Designing a small binder for an alpha/beta hydrolase

The target is an alpha/beta hydrolase from Erysipelotrichaceae, possibly a single domain of the protein.

Target sequence: MAFIHVNGVDLYYEVHGMGSPLVMLHGNGEDHTTFDTLCAALQDRFQVYLFDTRGHGQSTPVREYHYSDMAQDMTEALFQLFEEPVNLLGFSDGGIIALFLAIWYPQLVRRMILCGANYYPGGIKEEGRREMREEYERSGNPLMTLMLEEPLLTQADLSRVQCPTCVLAGQYDIIEEAHTREMAACIPDSHLFILDHEDHTSYVAGNDMLAGLCDEFFEVRR

Starting binder, 65 residues: MALTEDDREDDEYVIAYLIRRGFDEDRARELVAEYREENPEPGVEVFVIIFKVYYDAYRSGRGPR

This is the structural model for those sequences.
């Protein structure tokens, strides 16, 4: 276990295994344990970095959450930890943070896999947004307002992504399939996977289904 | 379009990858053959093939030992 001080917060992270660096970023309301099974499957050939983002797990809570602040946290963390661009796997909010890094700090990102990410709030299905509003009304949880109000990336922003990118979503995801397809179409060097019978979490949390993709995509042969 | 020699070389690479991950050789060959039957287009990148084959194997209970 370790903490890194960045952008006025302390981020908890773990490092597992040896090999090429691979940074994994969890979704809204989660923590690094989302990736425990995938990490175990990869750590004999990757050096896996599992972060708790601000306000999650063991990392510093704040009163307001913005993806730009989370991206700044990761910018400073990656700069302190690595001398070369790193591979990123981002789930949901973690995918949004990865997009911010790839757009504004392309020198930090070698390749990225995005799972169930959106680039603006309207990409989340209406029923999902309704549930988030209801949760906010019950609990005041500021992470719900984060998802309802951000990110506000444009198609032009997506077209600035320079790194090779895999764009993933489940067939029954909370992200509109058309939104995911549009995101992949806007990213110049992208590969799109809509996963039959999967929902938002079912191919990420608590399993290693992505291990083969990580092996081959992050260890490029072409 | 018909598969090229590069496509056949990529298929052997995918089979070797699956064997390294613990798949039985006959099973690995069957999975790649099924992929090509269902996806006949040439020139697909190796990581795309591996992801679809590995994912399908995982979902059908034909994963590594």
């Amino acid at each position: 276990m370790a903490f890194i001080h960045v952008n006025g917060v302390d981020l908890y992270y773990e490092v597992h295994g040896m090999g090429s660096p691979l940074v994994m970023l969890h979704g809204n309301g989660e923590d690094h344990t989302t990736f425990d099974t995938l990490c175990a499957a990869l750590q004999d050939r990757f050096q896996v970095y599992l972060f708790d983002t601000r306000g999650h797990g063991q990392s510093t809570p704040v009163r307001e959450y913005h993806y730009s602040d989370m991206a700044q946290d990761m910018t400073e963390a990656l700069f302190q930890l690595f001398e070369e661009p790193v591979n990123l796997l981002g789930f949901s909010d973690g995918g949004i943070i990865a997009l911010f890094l790839a757009i504004w700090y392309p020198q930090l990102v070698r390749r990225m896999i995005l799972c169930g990410a959106n680039y603006y709030p309207g990409g989340i299905k209406e029923e999902g947004r309704r549930e988030m509003r209801e949760e906010y009304e019950r609990s005041g949880n500021p992470l719900m307002t984060l998802m309802l109000e951000e990110p506000l990336l444009t198609q032009a922003d997506l077209s600035r992504v320079q790194c090779p990118t895999c764009v993933l979503a489940g067939q029954y995801d909370i992200i509109e399939e058309a939104h995911t397809r549009e995101m992949a179409a806007c990213i110049p060097d992208s590969h799109l996977f809509i996963l039959d019978h999967e929902d938002h979490t079912s191919y990420v949390a608590g399993n290693d289904m992505l291990a083969g993709l990580c092996d081959e995509f992050f260890e490029v042969r072409r | 379009m018909a598969l090229t020699e590069d496509d056949r070389e990529d298929d052997e690479y995918v089979i070797a990858y699956l064997i390294r991950r613990g798949f039985d050789e006959d099973r690995a060959r069957e999975l790649v053959a099924e992929y090509r039957e269902e996806n006949p287009e040439p020139g697909v990148e190796v990581f795309v093939i591996i992801f679809k084959v590995y994912y399908d194997a995982y979902r059908s209970g034909r994963g590594p030992r």

The site centres on a hydrophobic patch formed by the target's strand residues F193 and L195 and helix residues L210, L213 and F217, with acidic residues around it. The binder's third helix lies across the patch, while its first helix reaches the target's D215 and E216. Every structure and binding outcome here comes from computation, and none from measurement. Each mutant is compared with the working design, the best so far, which is initially the starting binder.

What is the net effect on binding of changing F to V at position 47? Result: a predicted net loss. In the third helix, F47 rests against the target's H191, L213, E216 and F217. With valine, no reliable bound arrangement emerges, perhaps because it cannot cover that surface.

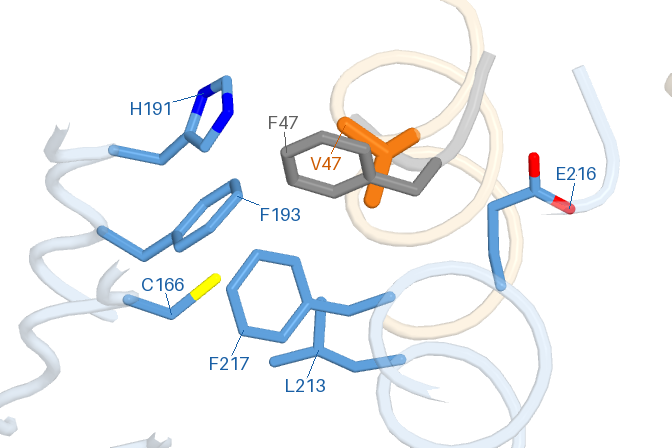
F to V at position 47 near target H191, L213 and F217, with the old side chain gray, the new one orange and target residues blue. Here and below, any dashes link polar atoms that lie close in one sampled model; only those that persist from model to model count as bonds in the text.

Do Y to K at position 13, F to L at position 51 and R to Q at position 59 together loosen the binder's hold? Result: yes, the predicted hold is greatly reduced. The mutations remove Y13's hydrogen bond to target E216, F51's ring on the patch and R59's salt bridge to target E198. The binder's placement becomes uncertain, and the blame cannot be divided.

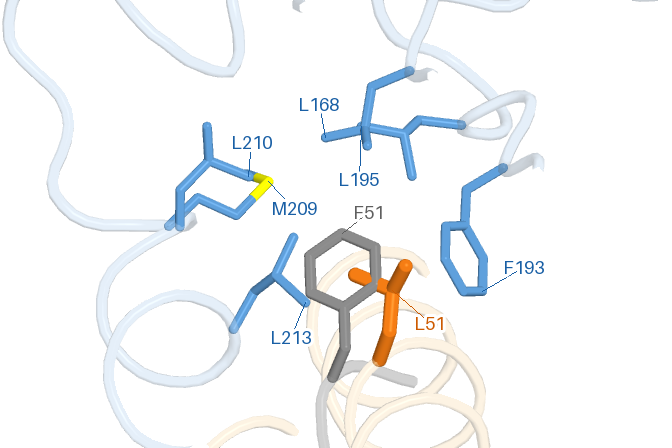
F to L at position 51, with target F193, L195, L210 and L213.

Does F to L at position 51 alone strengthen binding? Result: no, predicted binding gets weaker. F51 touches the target's F193, L195, L210 and L213, whereas the mutant has no dependable fit. Leucine is also hydrophobic, so shape probably matters here.

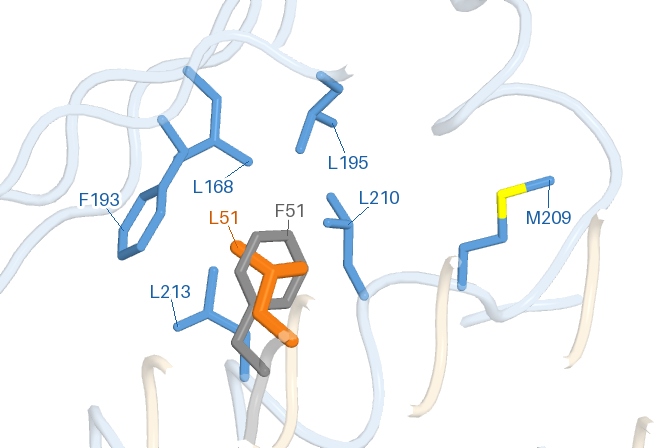
F to L at position 51, among target L168, F193, L195 and L213.

What is the net effect of R to K at position 59? Result: no net effect is predicted. Lysine keeps the salt bridge to target E198 but loses contact with target M209, suggesting that either positive residue serves. R59 stays.

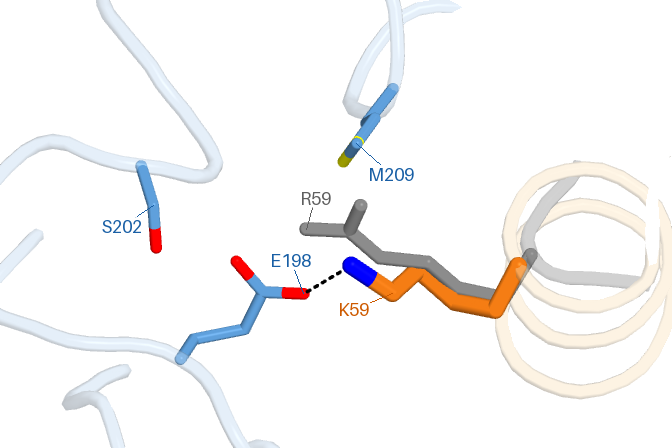
R to K at position 59, beside target E198 and M209.

Does V to W at position 44 reduce the binder's hold? Result: yes, the modelled hold is reduced. V44 sits in a loop with no steady target contact, yet the mutant cannot be placed with confidence. The contacts do not explain this.

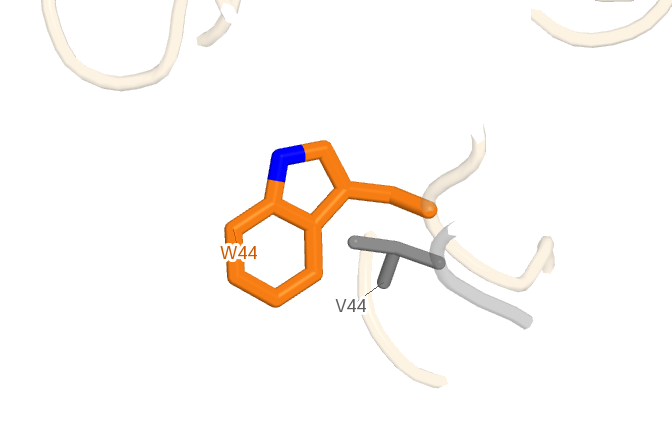
V to W at position 44, with no target residue near enough to draw.

Does Y to K at position 58 strengthen binding? Result: no, predicted binding stays about the same. Near the end of the third helix, lysine keeps tyrosine's contact with target M209 and adds a salt bridge to target D208. Surface charge pairs often gain little because water competes for them. Y58 stays.

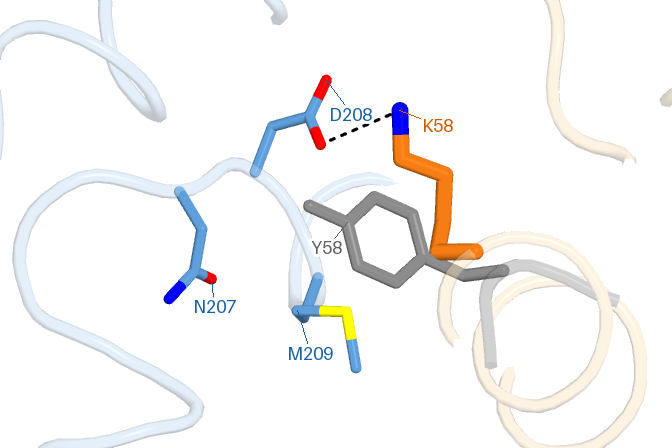
Y to K at position 58, beside target D208 and M209.

What is the net effect of D to A at position 10, F to V at position 47 and V to M at position 48? Result: a computed net loss. D10 has no steady target contact, while V48 touches target F193. The mutant lacks a reliable placement, which V47 could explain, since it does the same alone.

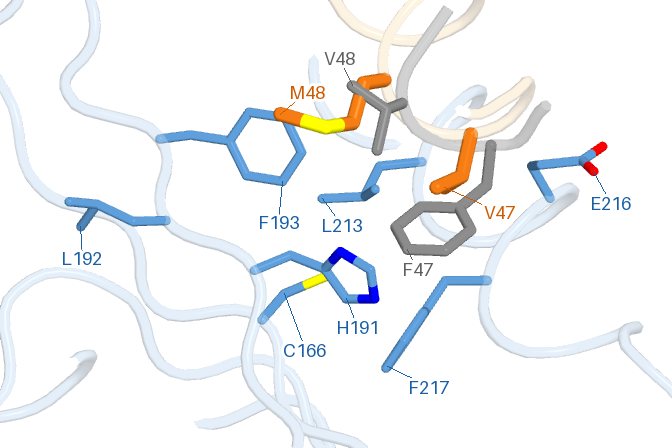
F to V at position 47 and V to M at position 48, near target H191, F193 and F217.

Do D to N at position 10, F to Y at position 51 and Y to K at position 58 weaken the hold? Result: yes, the predicted hold is reduced. No trustworthy complex emerges. K58 is neutral alone, so tyrosine's hydroxyl may fit poorly in the hydrophobic patch, although N10 cannot be ruled out.

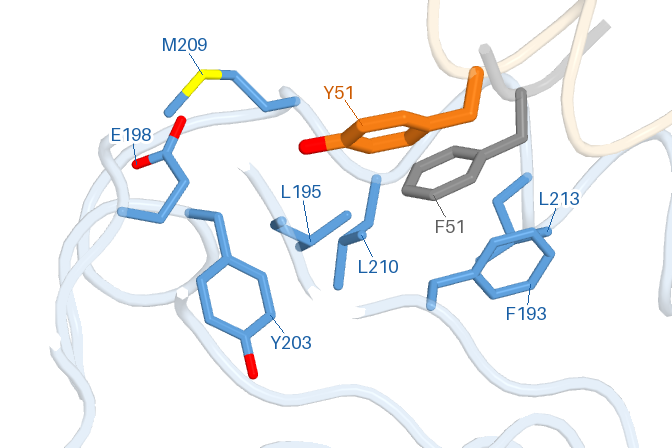
F to Y at position 51, near target F193, L195, Y203 and L210.

Does I to V at position 50 strengthen binding? Result: yes, it strengthens predicted binding. Both side chains touch the target's G212 and E216, and the binder's F51 now also reaches target L168. The smaller valine may let the third helix settle closer. V50 joins the working design.

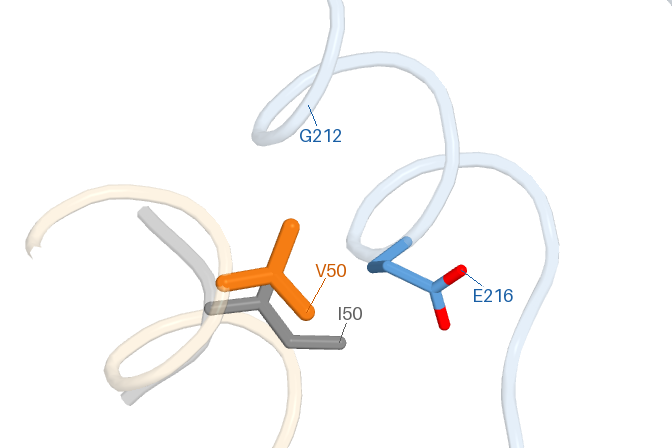
I to V at position 50, against target G212 and E216.

What is the net effect of Y to F at position 13, F to Y at position 47 and F to L at position 51? Result: a large predicted loss. Position 13 loses the hydroxyl that bonds to target E216, position 47 gains one at a largely hydrophobic contact, and L51 is already unfavorable alone. Placement becomes uncertain, and all three may contribute.

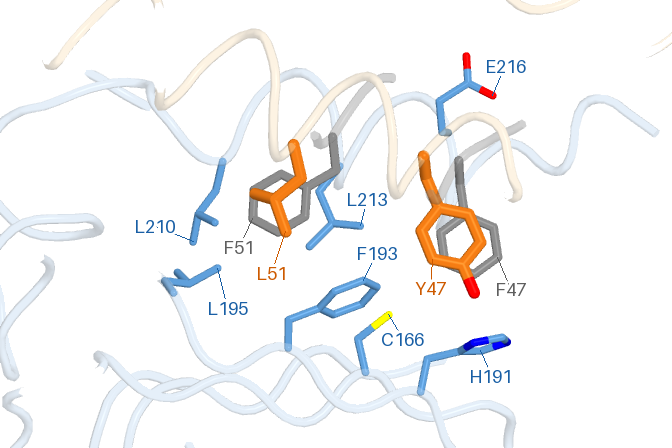
F to Y at position 47 and F to L at position 51, near target H191, F193 and L213.

Does F to H at position 51 loosen the hold? Result: yes, the computed hold is reduced. Histidine keeps the target's F193 and L213 but loses L168, L195 and L210. The binder's Y54 gains contact with target A211 and G212, apparently too little to make up for the smaller, more polar ring.

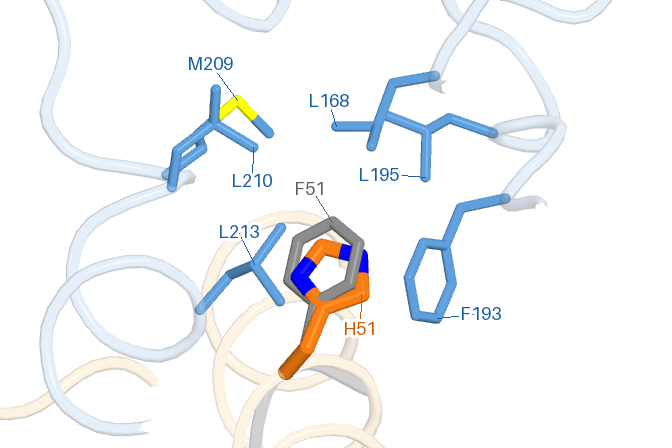
F to H at position 51, among target F193, L195, L210 and L213.

Do V to W at position 50, F to L at position 51 and Y to E at position 58 strengthen binding? Result: no, predicted binding gets far weaker. Without a credible bound structure, the reasons are tentative. Tryptophan may crowd target G212, and glutamate may repel target D208, adding to the cost of L51.

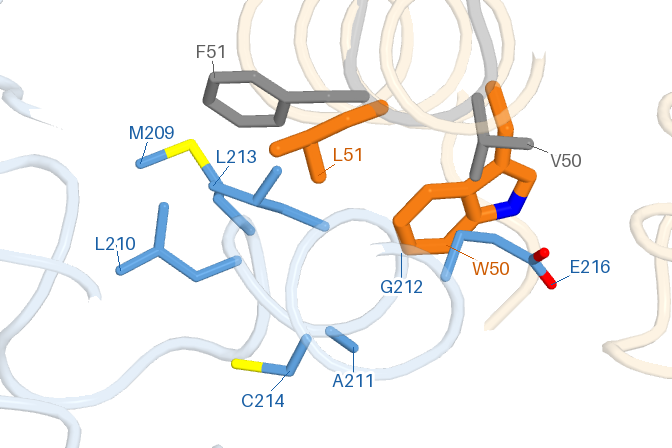
V to W at position 50 and F to L at position 51, overlaid on the earlier design's pose near target G212, L213 and E216.

What is the net effect of Y to K at position 58, now alongside V50? Result: no net effect is predicted. Lysine trades contact with target M209 for a salt bridge to target D208. Elsewhere, the binder's Y54 gains contacts while Y17, F51 and Y55 lose some, so the changes may cancel. The working design is unchanged.

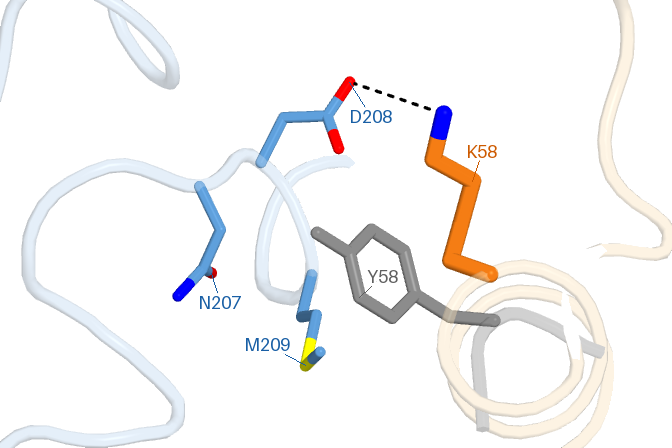
Y to K at position 58, near target N207, D208 and M209.

Does F to V at position 47 reduce the hold when V50 is present? Result: yes, the modelled hold is reduced. Valine still touches the target's H191, E216 and F217 but misses F193 and L213. A new hydrogen bond from binder E45 to target H191 does not appear to compensate.

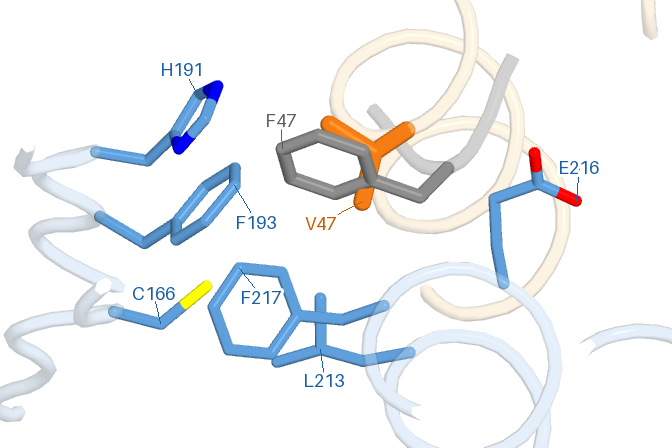
F to V at position 47, with target H191, F193, L213 and F217.

Do F to H at position 51, Y to F at position 55 and Y to K at position 58 strengthen binding? Result: yes, predicted binding is far stronger. Position 55 gives up hydrogen bonds to target E198 and the backbone of target D196, but still touches E198 and M209 and adds the target's L195, Y203 and L210. H51 rests on target F193 and L213, K58 pairs with target D208, and Y54 meets target A211 and G212.

Since H51 alone is unfavorable and K58 neutral, F55 or the combination probably explains the gain. F55 may occupy room that H51 frees near target L195 and L210, but it is never tested alone. All three mutations enter the working design.

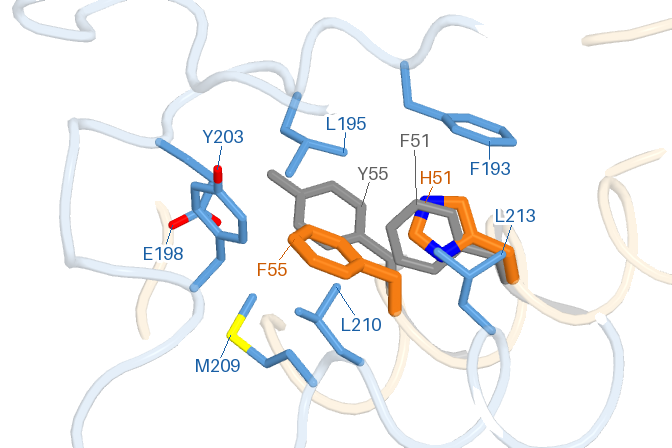
Y to F at position 55 and F to H at position 51, among target F193, L195, Y203 and L210.

What is the net effect of Y to F at position 54, F to R at position 55 and K to F at position 58? Result: a large computed loss. F54 loses target A211 and G212, and F58 cannot pair with target D208. R55 bonds to the target's E198 and D196 backbone but leaves its Y203 and L210. Polar bonds may be a poor substitute for packing here, though no mutation is isolated.

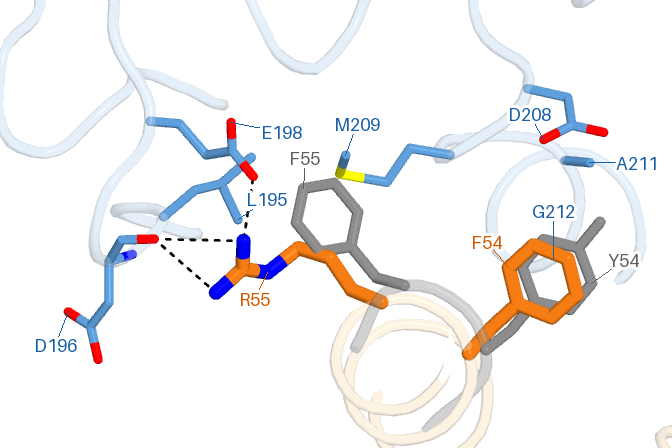
F to R at position 55 and Y to F at position 54, near target D196, E198, M209 and A211.

Does Y to E at position 17 reduce the binder's hold? Result: yes, the predicted hold drops sharply. In the first helix, Y17 lies against target G212 and hydrogen bonds to target D215. Glutamate removes the ring and probably repels that aspartate, and the mutant has no convincing placement.

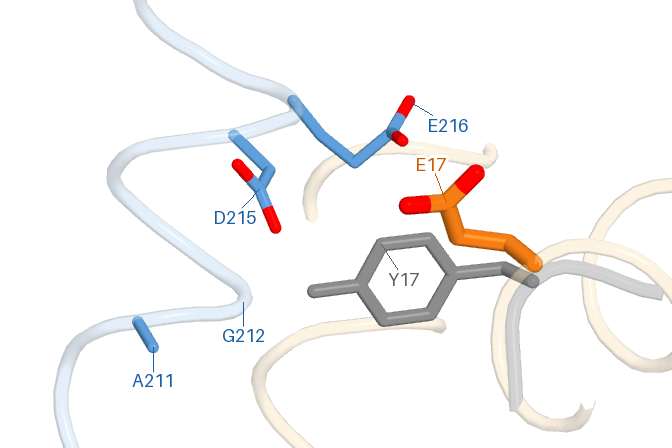
Y to E at position 17, overlaid on the earlier design's pose near target G212 and D215.

The best design carries V50, H51, F55 and K58. Its interface is modelled with confidence, and it is predicted to bind far better than the starting binder.

Final sequence: MALTEDDREDDEYVIAYLIRRGFDEDRARELVAEYREENPEPGVEVFVIVHKVYFDAKRSGRGPR

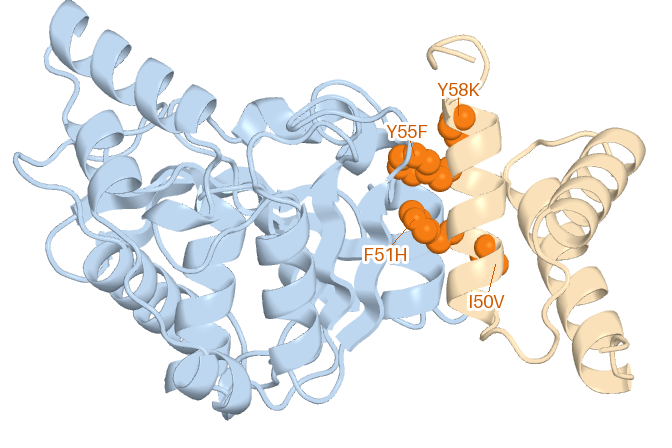
The whole final complex, with the target pale blue, the binder pale orange and side chains that differ from the start as orange spheres.

For this target, the predictions favor a helix that covers the hydrophobic patch with rings. They prefer phenylalanine at binder position 47 and a compact valine at 50, opposite target G212. Position 51 does best as phenylalanine when 55 is tyrosine, but H51 with F55 and K58 is the most favored combination tried.

Around the patch, the favored design keeps Y13 and Y17 hydrogen bonded to target E216 and D215, and Y54 against the target's helix. Positive residues at 58 and 59 face target D208 and E198, although K58 alone brings no predicted gain. The predictions argue against valine at 47, leucine at 51, tryptophan at 44 and glutamate at 17. Less certainly, because they appear only alongside other mutations, tryptophan at 50 and arginine at 55 are also disfavored.